# An antibody interface on a Bradyrhizobium DUF892 family protein

The surface covered by the binder consisted mainly of helices, with two short loop segments alongside. It combined exposed hydrophobic side chains with scattered polar and charged groups. The target was a DUF892 family protein from Bradyrhizobium, possibly a single domain of it, and the binder was an antibody Fv that engaged it chiefly through CDR-H3 and CDR-L3.

Target sequence: MLIQAEKDVVEQMLSSLAISLLQNRVAPSYEQVMHHFGLACERAGLIATEEVAVRILKRVSSEINEAQSVLEFIGRGADLLH

Starting design: VH: QVQLQESGPGLVKPSETLSLTCTVSGGSISSNGHYWGWIRQPPGKGLEWIGSIDSSGGTYYNPSLKSRVTISVDTSKNQFSLKMNSMTAADTAVYYCARARTEYLLLFSIPFSMQIDYWGQGTLVTVSS VL: QSALTQPPSVSGAPGQRVAISCTGSSANTAALSDVHWYQQLPRTAPKLLIYGDDKRPSGVPDRFSGSQSGTSASLVITGLQPEDEADYFCQSLRIMEGTLVFGTGTKVTVL

Computed backbone of the complex, before any changes:
Amino acid sequence: MLIQAEKDVVEQMLSSLAISLLQNRVAPSYEQVMHHFGLACERAGLIATEEVAVRILKRVSSEINEAQSVLEFIGRGADLLH
Amino acid sequence: QVQLQESGPGLVKPSETLSLTCTVSGGSISSNGHYWGWIRQPPGKGLEWIGSIDSSGGTYYNPSLKSRVTISVDTSKNQFSLKMNSMTAADTAVYYCARARTEYLLLFSIPFSMQIDYWGQGTLVTVSS
Amino acid sequence: QSALTQPPSVSGAPGQRVAISCTGSSANTAALSDVHWYQQLPRTAPKLLIYGDDKRPSGVPDRFSGSQSGTSASLVITGLQPEDEADYFCQSLRIMEGTLVFGTGTKVTVL
């Protein structure tokens, strides 16, 4: 279960990582993900602990995985970006 | 079918450097998704992770040991190695080499789970004055 | 490097059930990633017993089961056998550091 501040971090990370992925056409590195995570936690007033990281990154990964499945089903638009 | 075998000296003098090698058979050390690691166990005590190296040469060390540990890979020999400087009596332990399988959170290549699926037999290293 | 906390020992008679807990040691480490369990028979190397919280590798009897609640993990042995007398270790990954953490270990004694 996520508290509201944690939900705000998830939303901010999804936006930042989605934009980065679309612009760069490669998955962000571990360092880039942790950078976005740190910034989002700071903006939400959360301390970036291991406990918070486990909950948030699991949710972010789940949301992106679900969105990617939809994009793969719809198909052809992604080819224009590559 | 993967087998791991430690080799190296069983006795090290205080202040000297431990050097151990792990020979991998039945699989390639260069395969993606695997980490190659060292774990030690002092007699009668628990397990302590020392560090690991991935297929691209990235190293990950226990922070309490990092200043004196180096792990390296020799792909031509299908081996990886541990060097540990400044040995003391407290470093007397059975040393295991190991393979870990890594699971990632999708798309981000963030290691989320790391299970040790193969262990060597272990080699006792005694630090004796 | 705080270890994951396990009871030092548990015991049971043959056929009984024993459970081993595995918890993070502080407020900053209460949540766990996937938890793996290792069995170490006397004078042997550890071997993987349970992975991904609750999965058994081929060859591990179904009397061994694992579970995780997000803040603690548990290994349960039902139908305890004399050959189950061993040390058991949990292990997790600290994702912000990329480091492995072992539990303190539990000796299972069969009475």

Heavy- and light-chain residues carry the prefixes H: and L:, target residues carry none, and numbering runs sequentially along each chain. All structures and binding outcomes were computer predictions, and none was measured. Each variant was built on and compared with the current lead, initially the starting design.

## CDR-L3 and the neighbouring hydrophobic contacts

L:Met96Phe replaced a methionine that lay against Phe37, Ala48, Thr49 and Ala53 and made backbone hydrogen bonds to Tyr30 and Glu50. Predicted binding was reduced. No reliable pose emerged, but a rigid ring may have fitted this site less readily than a flexible chain.

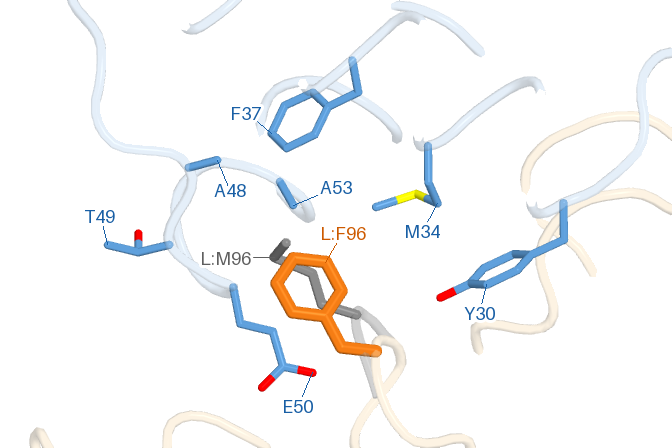
L:Met96Phe is shown near Tyr30, Phe37, Glu50 and Ala53, with the old side chain gray, the new one orange and target residues blue. Throughout, dashed lines are the polar contacts of just the one model drawn; the discussion ignores those that don't recur across predictions.

H:Ile110Trp + L:Ile95Lys + L:Met96Leu + L:Glu97Trp altered that methionine, the H:Ile110 contact with Tyr30 and Val33, the L:Ile95 contact with Ala53 and Val54, and a glutamate grazing Tyr30. The variant was predicted to bind worse. Its placement was uncertain, and either added bulk or charge on a hydrophobic patch could have contributed.

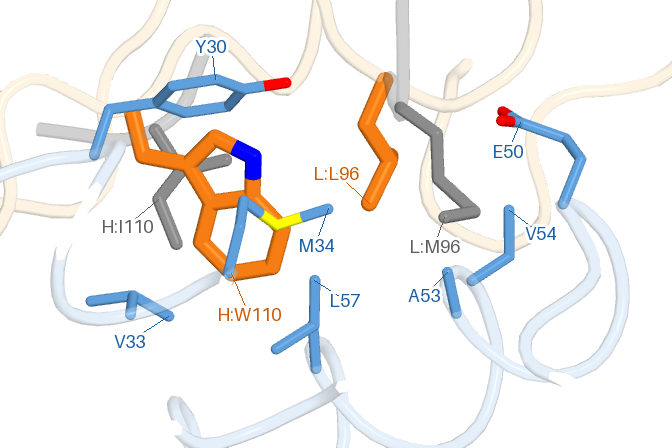
L:Met96Leu and H:Ile110Trp are overlaid on the earlier pose near Tyr30, Val33 and Ala53.

In H:Leu107Tyr + L:Arg94Asn, the original leucine touched Ile64 and the arginine just reached Glu50. Predicted affinity fell. Without a dependable pose, the cause remained unclear.

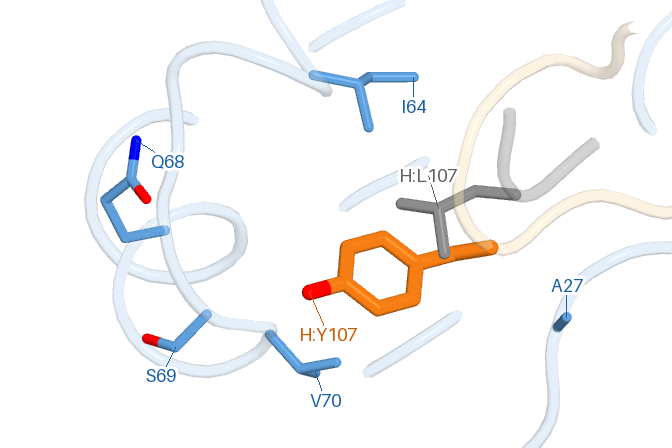
H:Leu107Tyr is shown with Ile64, Gln68 and Val70.

H:Leu107Ile + L:Ile95Glu changed the residue on Ile64 and the one on Ala53 and Val54. Predicted binding was weaker. The complex could not be placed confidently, although a carboxylate would plausibly be unwelcome on a nonpolar patch beside Glu50.

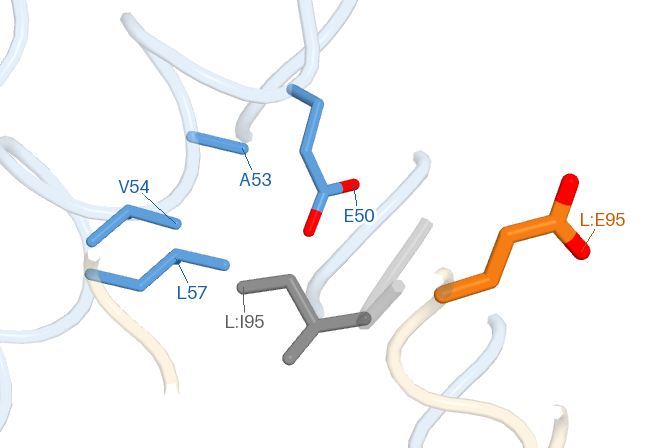
L:Ile95Glu is overlaid on the earlier pose beside Glu50, Ala53, Val54 and Leu57.

L:Ala30Met + L:Ala31Ser + L:Leu93Asn + L:Ile95Met replaced two alanines near Glu51, a leucine skirting Glu50 and the same isoleucine. This variant scored below the current lead, and no trustworthy geometry was available to explain why.

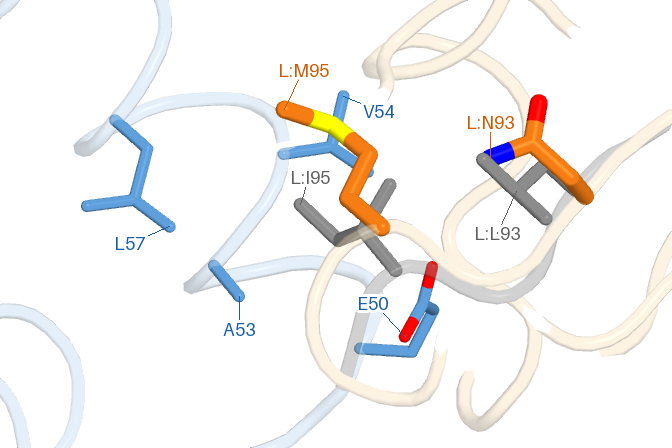
L:Ile95Met and L:Leu93Asn are laid onto the earlier pose near Glu50, Ala53 and Val54.

## The tip of CDR-H3

H:Phe108Tyr + L:Ala30Lys added a hydroxyl to a ring surrounded by Leu17, Pro28, Val33, Val60 and Ile64, and replaced an alanine at the edge of Glu51. Predicted binding was essentially unchanged, and the current lead was retained. Neither new residue held a steady contact. Gains elsewhere, H:Ile110 against Met34 and an L:Glu97 backbone hydrogen bond to Tyr30, may have compensated.

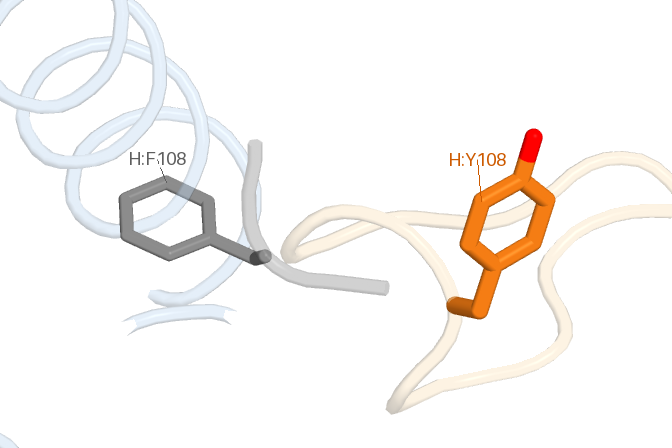
H:Phe108Tyr is shown with the old binder laid onto the new pose.

H:Tyr60Arg + H:Ser109Pro changed two residues, in CDR-H2 and CDR-H3 respectively, that lacked persistent target contacts. Predicted affinity rose sharply, and the variant became the current lead. Both new side chains met Tyr30, and the proline also covered Val33, while H:Leu105 and H:Phe112 rearranged their contacts. Proline may have stiffened the loop while adding nonpolar surface, but this variant did not separate the two edits.

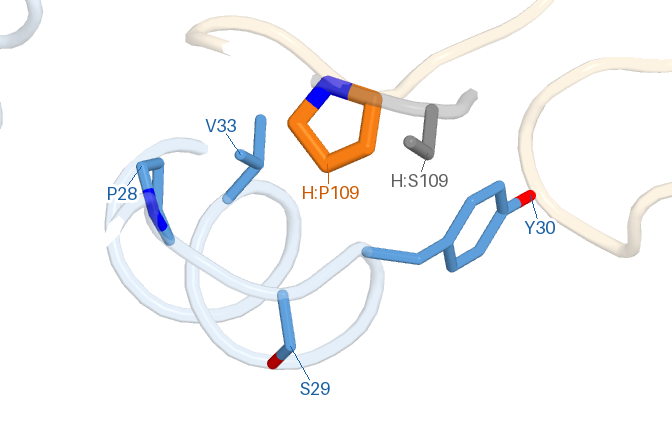
H:Ser109Pro is shown beside Pro28, Ser29, Tyr30 and Val33.

H:Phe108Leu removed the ring, which now rested on Leu17 and Ile64. Predicted binding improved, and the edit was carried forward. Leucine contacted Val60, Ser61 and Ile64, while H:Leu106 regained a backbone hydrogen bond to Ser61 and H:Leu105 returned to Leu57. The smaller hydrophobic side chain probably let the loop settle against this helix.

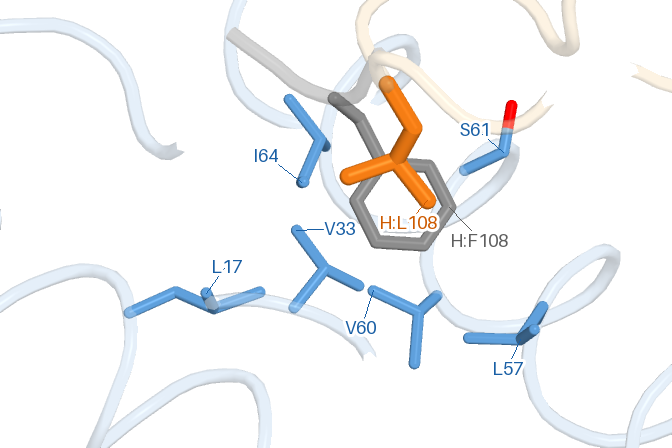
H:Phe108Leu is shown among Leu17, Val60, Ser61 and Ile64.

H:Pro109Phe replaced the proline, by then lying against Ser29 and Val33. The variant was predicted to bind far worse. It had no well-defined pose, and lost rigidity or excess bulk could each have been responsible.

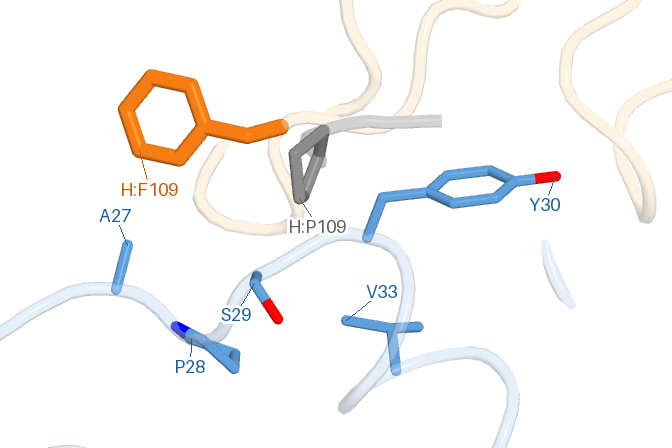
H:Pro109Phe is shown near Pro28, Ser29, Tyr30 and Val33.

## The flanks of CDR-H3 and adjacent light-chain positions

H:Ile110Phe + H:Pro111Arg + L:Leu32Asn + L:Leu93Ile altered two heavy-chain residues on Tyr30, the first also on Val33, together with a leucine on Glu51 and Val54 and another near Glu50. Predicted binding was much weaker. The pose shifted, taking H:Phe110 to Lys58, leaving H:Arg111 without a stable partner and bringing H:Asp54 near the like-charged Glu31. Disrupted packing around Tyr30 was one likely contributor.

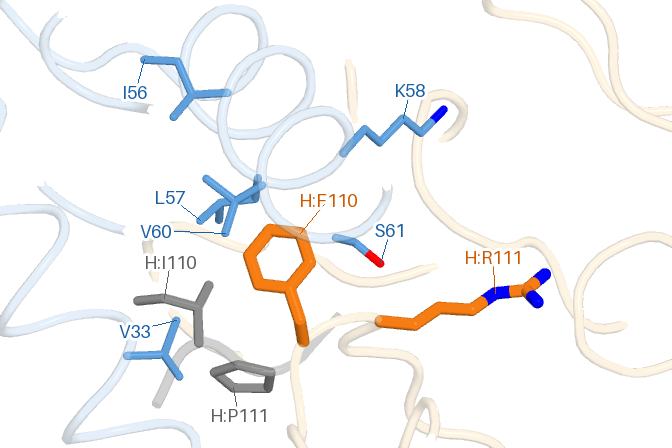
H:Ile110Phe and H:Pro111Arg appear near Val33, Leu57 and Lys58, with the old binder laid onto the new pose.

H:Leu106Ala + H:Pro109Ser shortened a leucine touching Asn65 and removed the proline from Ser29 and Val33. Predicted affinity fell steeply. Alanine kept the backbone hydrogen bond to Ser61, and serine bonded to the Pro28 backbone, but their predecessors' contacts with Asn65 and Val33 were lost. The new polar bond apparently did not make up for lost packing or rigidity.

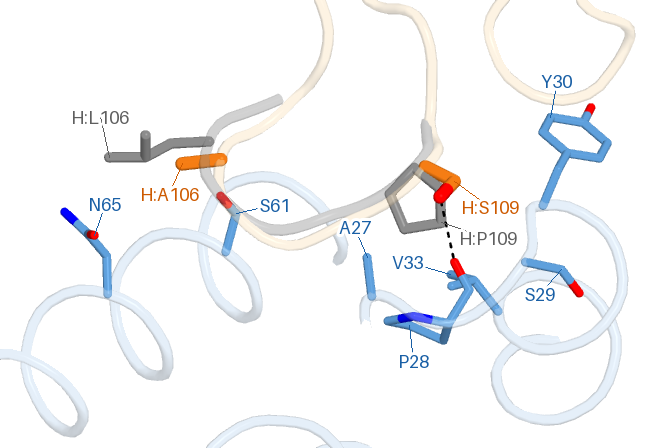
H:Pro109Ser and H:Leu106Ala are shown with Pro28, Val33, Ser61 and Asn65.

H:Ile110Leu exchanged the side chain on Tyr30 and Val33 for its isomer. Predicted binding was reduced. The binder shifted, leucine only brushed Ser61, and H:Asp54 again approached Glu31. Because size was conserved, branching at the β-carbon seemed to matter here.

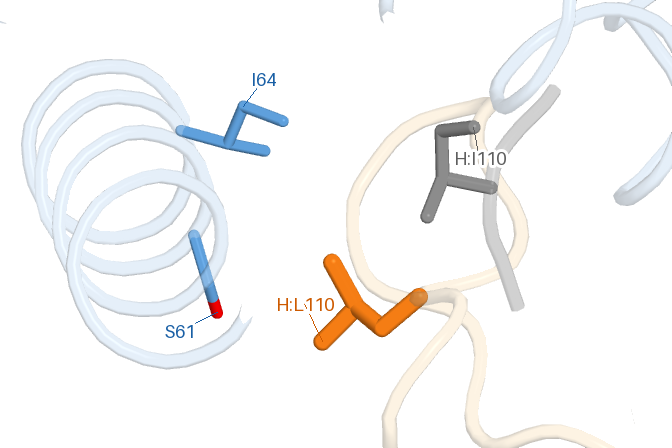
H:Ile110Leu appears near Ser61 and Ile64, with the old binder laid onto the new pose.

H:Leu105Met + H:Ile110Met + H:Phe112Trp + L:Gly98Glu changed that isoleucine, a leucine on Leu57 and Lys58, a phenylalanine on Lys58, and a glycine whose backbone bonded to Tyr30. The variant scored below the current lead. H:Met110 and H:Trp112 reached additional hydrophobic residues, but Tyr30 lost its hydrogen bonds to L:Gly98 and L:Ile95 and its contact with H:Arg60. These losses may have outweighed the broader packing.

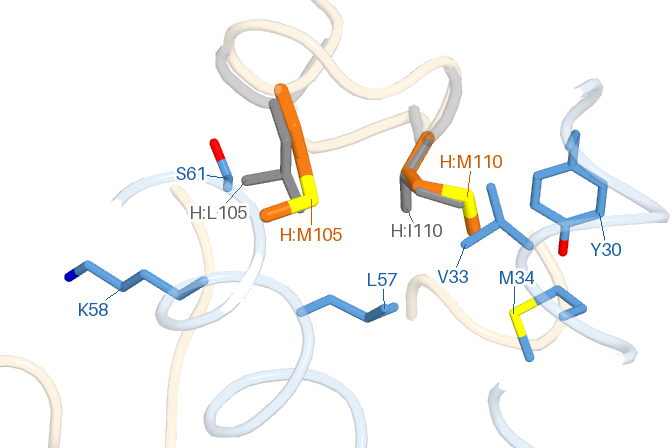
H:Ile110Met and H:Leu105Met are shown with Tyr30, Met34, Leu57 and Lys58.

H:Leu106Ala + H:Ile110Val + L:Leu32Gly + L:Ser33Asp trimmed the side chains on Asn65, on Tyr30 and Val33, and on Glu51 and Val54, and replaced a serine with no regular partner. Predicted binding was stronger, and all four edits entered the current lead. Valine preserved both β-branching and its contacts, and alanine kept the Ser61 bond. L:Gly32 lost contact, and L:Asp33 only grazed Lys58. Smaller side chains may have allowed a closer fit, as H:Leu108 traded Ile64 for Val33 and L:Ile95 reached Leu57, but no single edit could be credited.

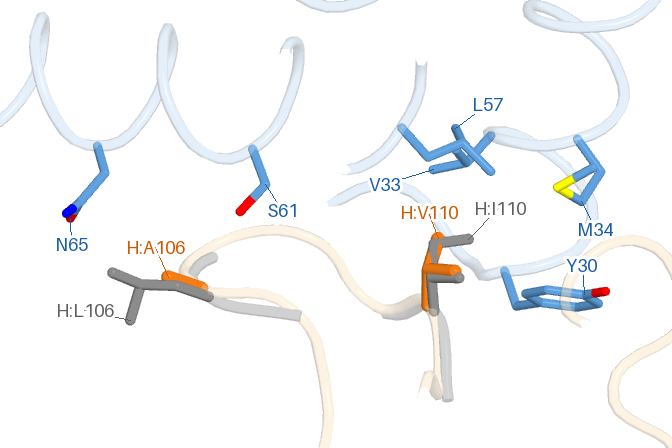
H:Ile110Val and H:Leu106Ala are shown with Tyr30, Val33, Ser61 and Asn65.

## Contacts around Val33 and along the Lys58 helix

H:Pro109Ser, now made alone, replaced the proline on Ser29 and Val33. Predicted affinity fell. Serine again bonded to the Pro28 backbone without covering Val33, and H:Leu108 lost Val33 and Val60. This suggested that proline also held its neighbours in place.

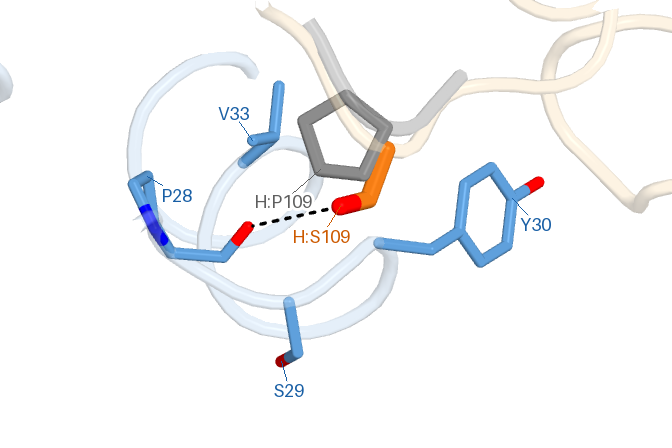
H:Pro109Ser is shown beside Pro28, Ser29, Tyr30 and Val33.

H:Leu105Tyr + L:Ser26Lys + L:Arg94Pro + L:Ile95Met replaced a leucine on Leu57, Lys58 and Ser61, an unengaged serine, an arginine on Glu50, and an isoleucine on Ala53 and Leu57. The variant was predicted to bind much worse. Tyrosine missed Leu57, and although methionine kept the isoleucine's contacts, L:Met96 and L:Glu97 lost their backbone hydrogen bonds to Tyr30. The proline may have distorted CDR-L3, though its effect was not isolated.

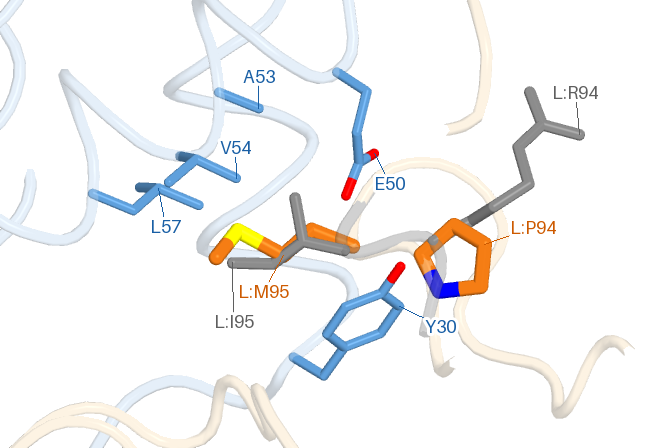
L:Ile95Met and L:Arg94Pro are shown with Tyr30, Glu50, Ala53 and Leu57.

H:Phe112Leu replaced a ring that no longer touched the target consistently. Predicted binding was weaker. Leucine gained Lys58, and H:Leu108 moved from Val33 to Ile64, but these contacts did not clearly explain the result.

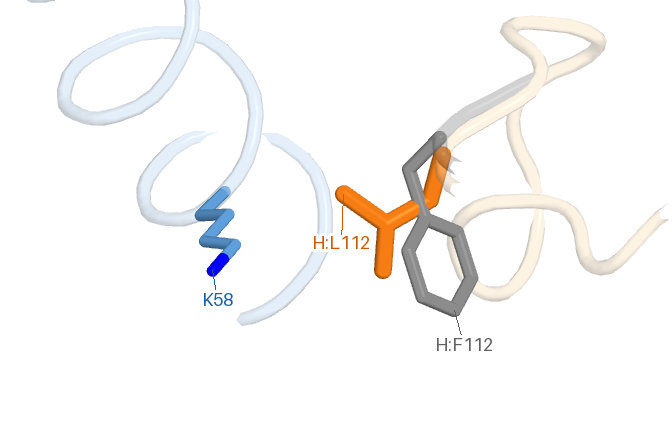
H:Phe112Leu is shown next to Lys58.

H:Leu105Met + H:Leu108Thr changed one leucine on Leu57, Lys58 and Ser61 and another on Val33, Val60 and Ser61. The pair scored below the current lead. In a shifted pose, methionine met Asn65, threonine met Pro28 and Ile64, and the H:Ala106 bond to Ser61 disappeared. One or both leucines had probably kept the loop aligned with the helix.

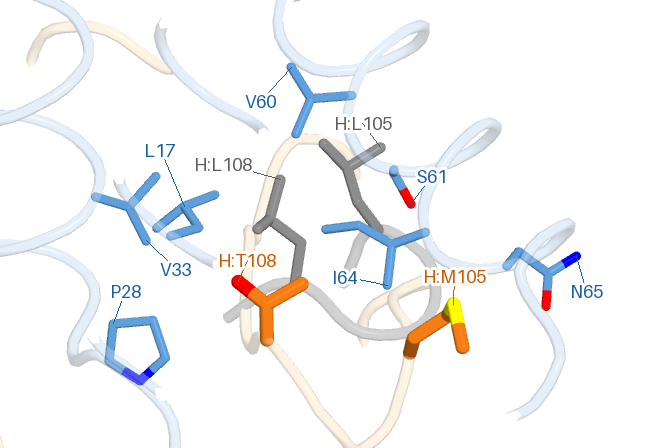
H:Leu108Thr and H:Leu105Met are shown with Pro28, Ser61, Ile64 and Asn65.

## The assembled interface

The best design overall carried H:Tyr60Arg + H:Leu106Ala + H:Phe108Leu + H:Ser109Pro + H:Ile110Val + L:Leu32Gly + L:Ser33Asp. It was predicted to bind far better than the starting design, with a confidently modelled interface.

Final design: VH: QVQLQESGPGLVKPSETLSLTCTVSGGSISSNGHYWGWIRQPPGKGLEWIGSIDSSGGTRYNPSLKSRVTISVDTSKNQFSLKMNSMTAADTAVYYCARARTEYLALLPVPFSMQIDYWGQGTLVTVSS VL: QSALTQPPSVSGAPGQRVAISCTGSSANTAAGDDVHWYQQLPRTAPKLLIYGDDKRPSGVPDRFSGSQSGTSASLVITGLQPEDEADYFCQSLRIMEGTLVFGTGTKVTVL

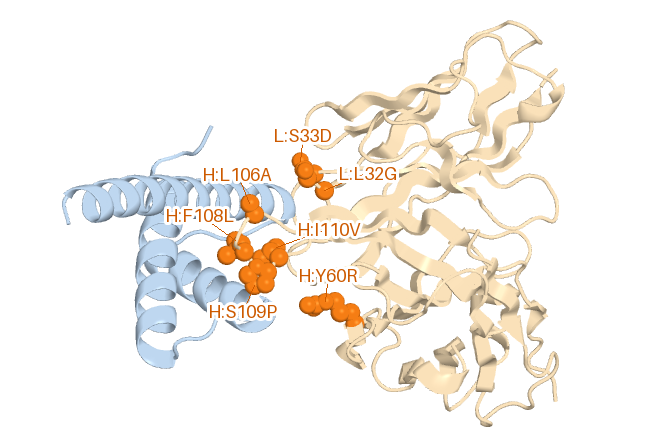
The final complex is shown with the target pale blue, the binder pale orange and side chains that differ from the start as orange spheres.

The predictions favoured a binder that surrounded Tyr30 with both chains. H:Arg60, H:Val110 and H:Pro111 lay against it, with the arginine also forming a salt bridge to Glu31, while the backbone from L:Ile95 to L:Gly98 supplied hydrogen bonds. L:Ile95 and L:Met96 also bonded to Glu50 and placed nonpolar side chains around Ala53, and no variant altering either improved predicted binding.

In CDR-H3, the predictions preferred compact hydrophobic residues: proline at H:109 and β-branched valine or isoleucine at H:110 over Val33, and leucines at H:105, H:107 and H:108 along the helix from Leu57 to Gln68. Alanine could serve at H:106, where the Ser61 bond came from the backbone, whereas H:112 did better with phenylalanine than leucine. The changes to avoid were aromatic rings at H:109 or L:96, loss of the H:109 proline or H:110 branching, and combinations that disturbed the CDR-L3 hydrogen bonds to Tyr30.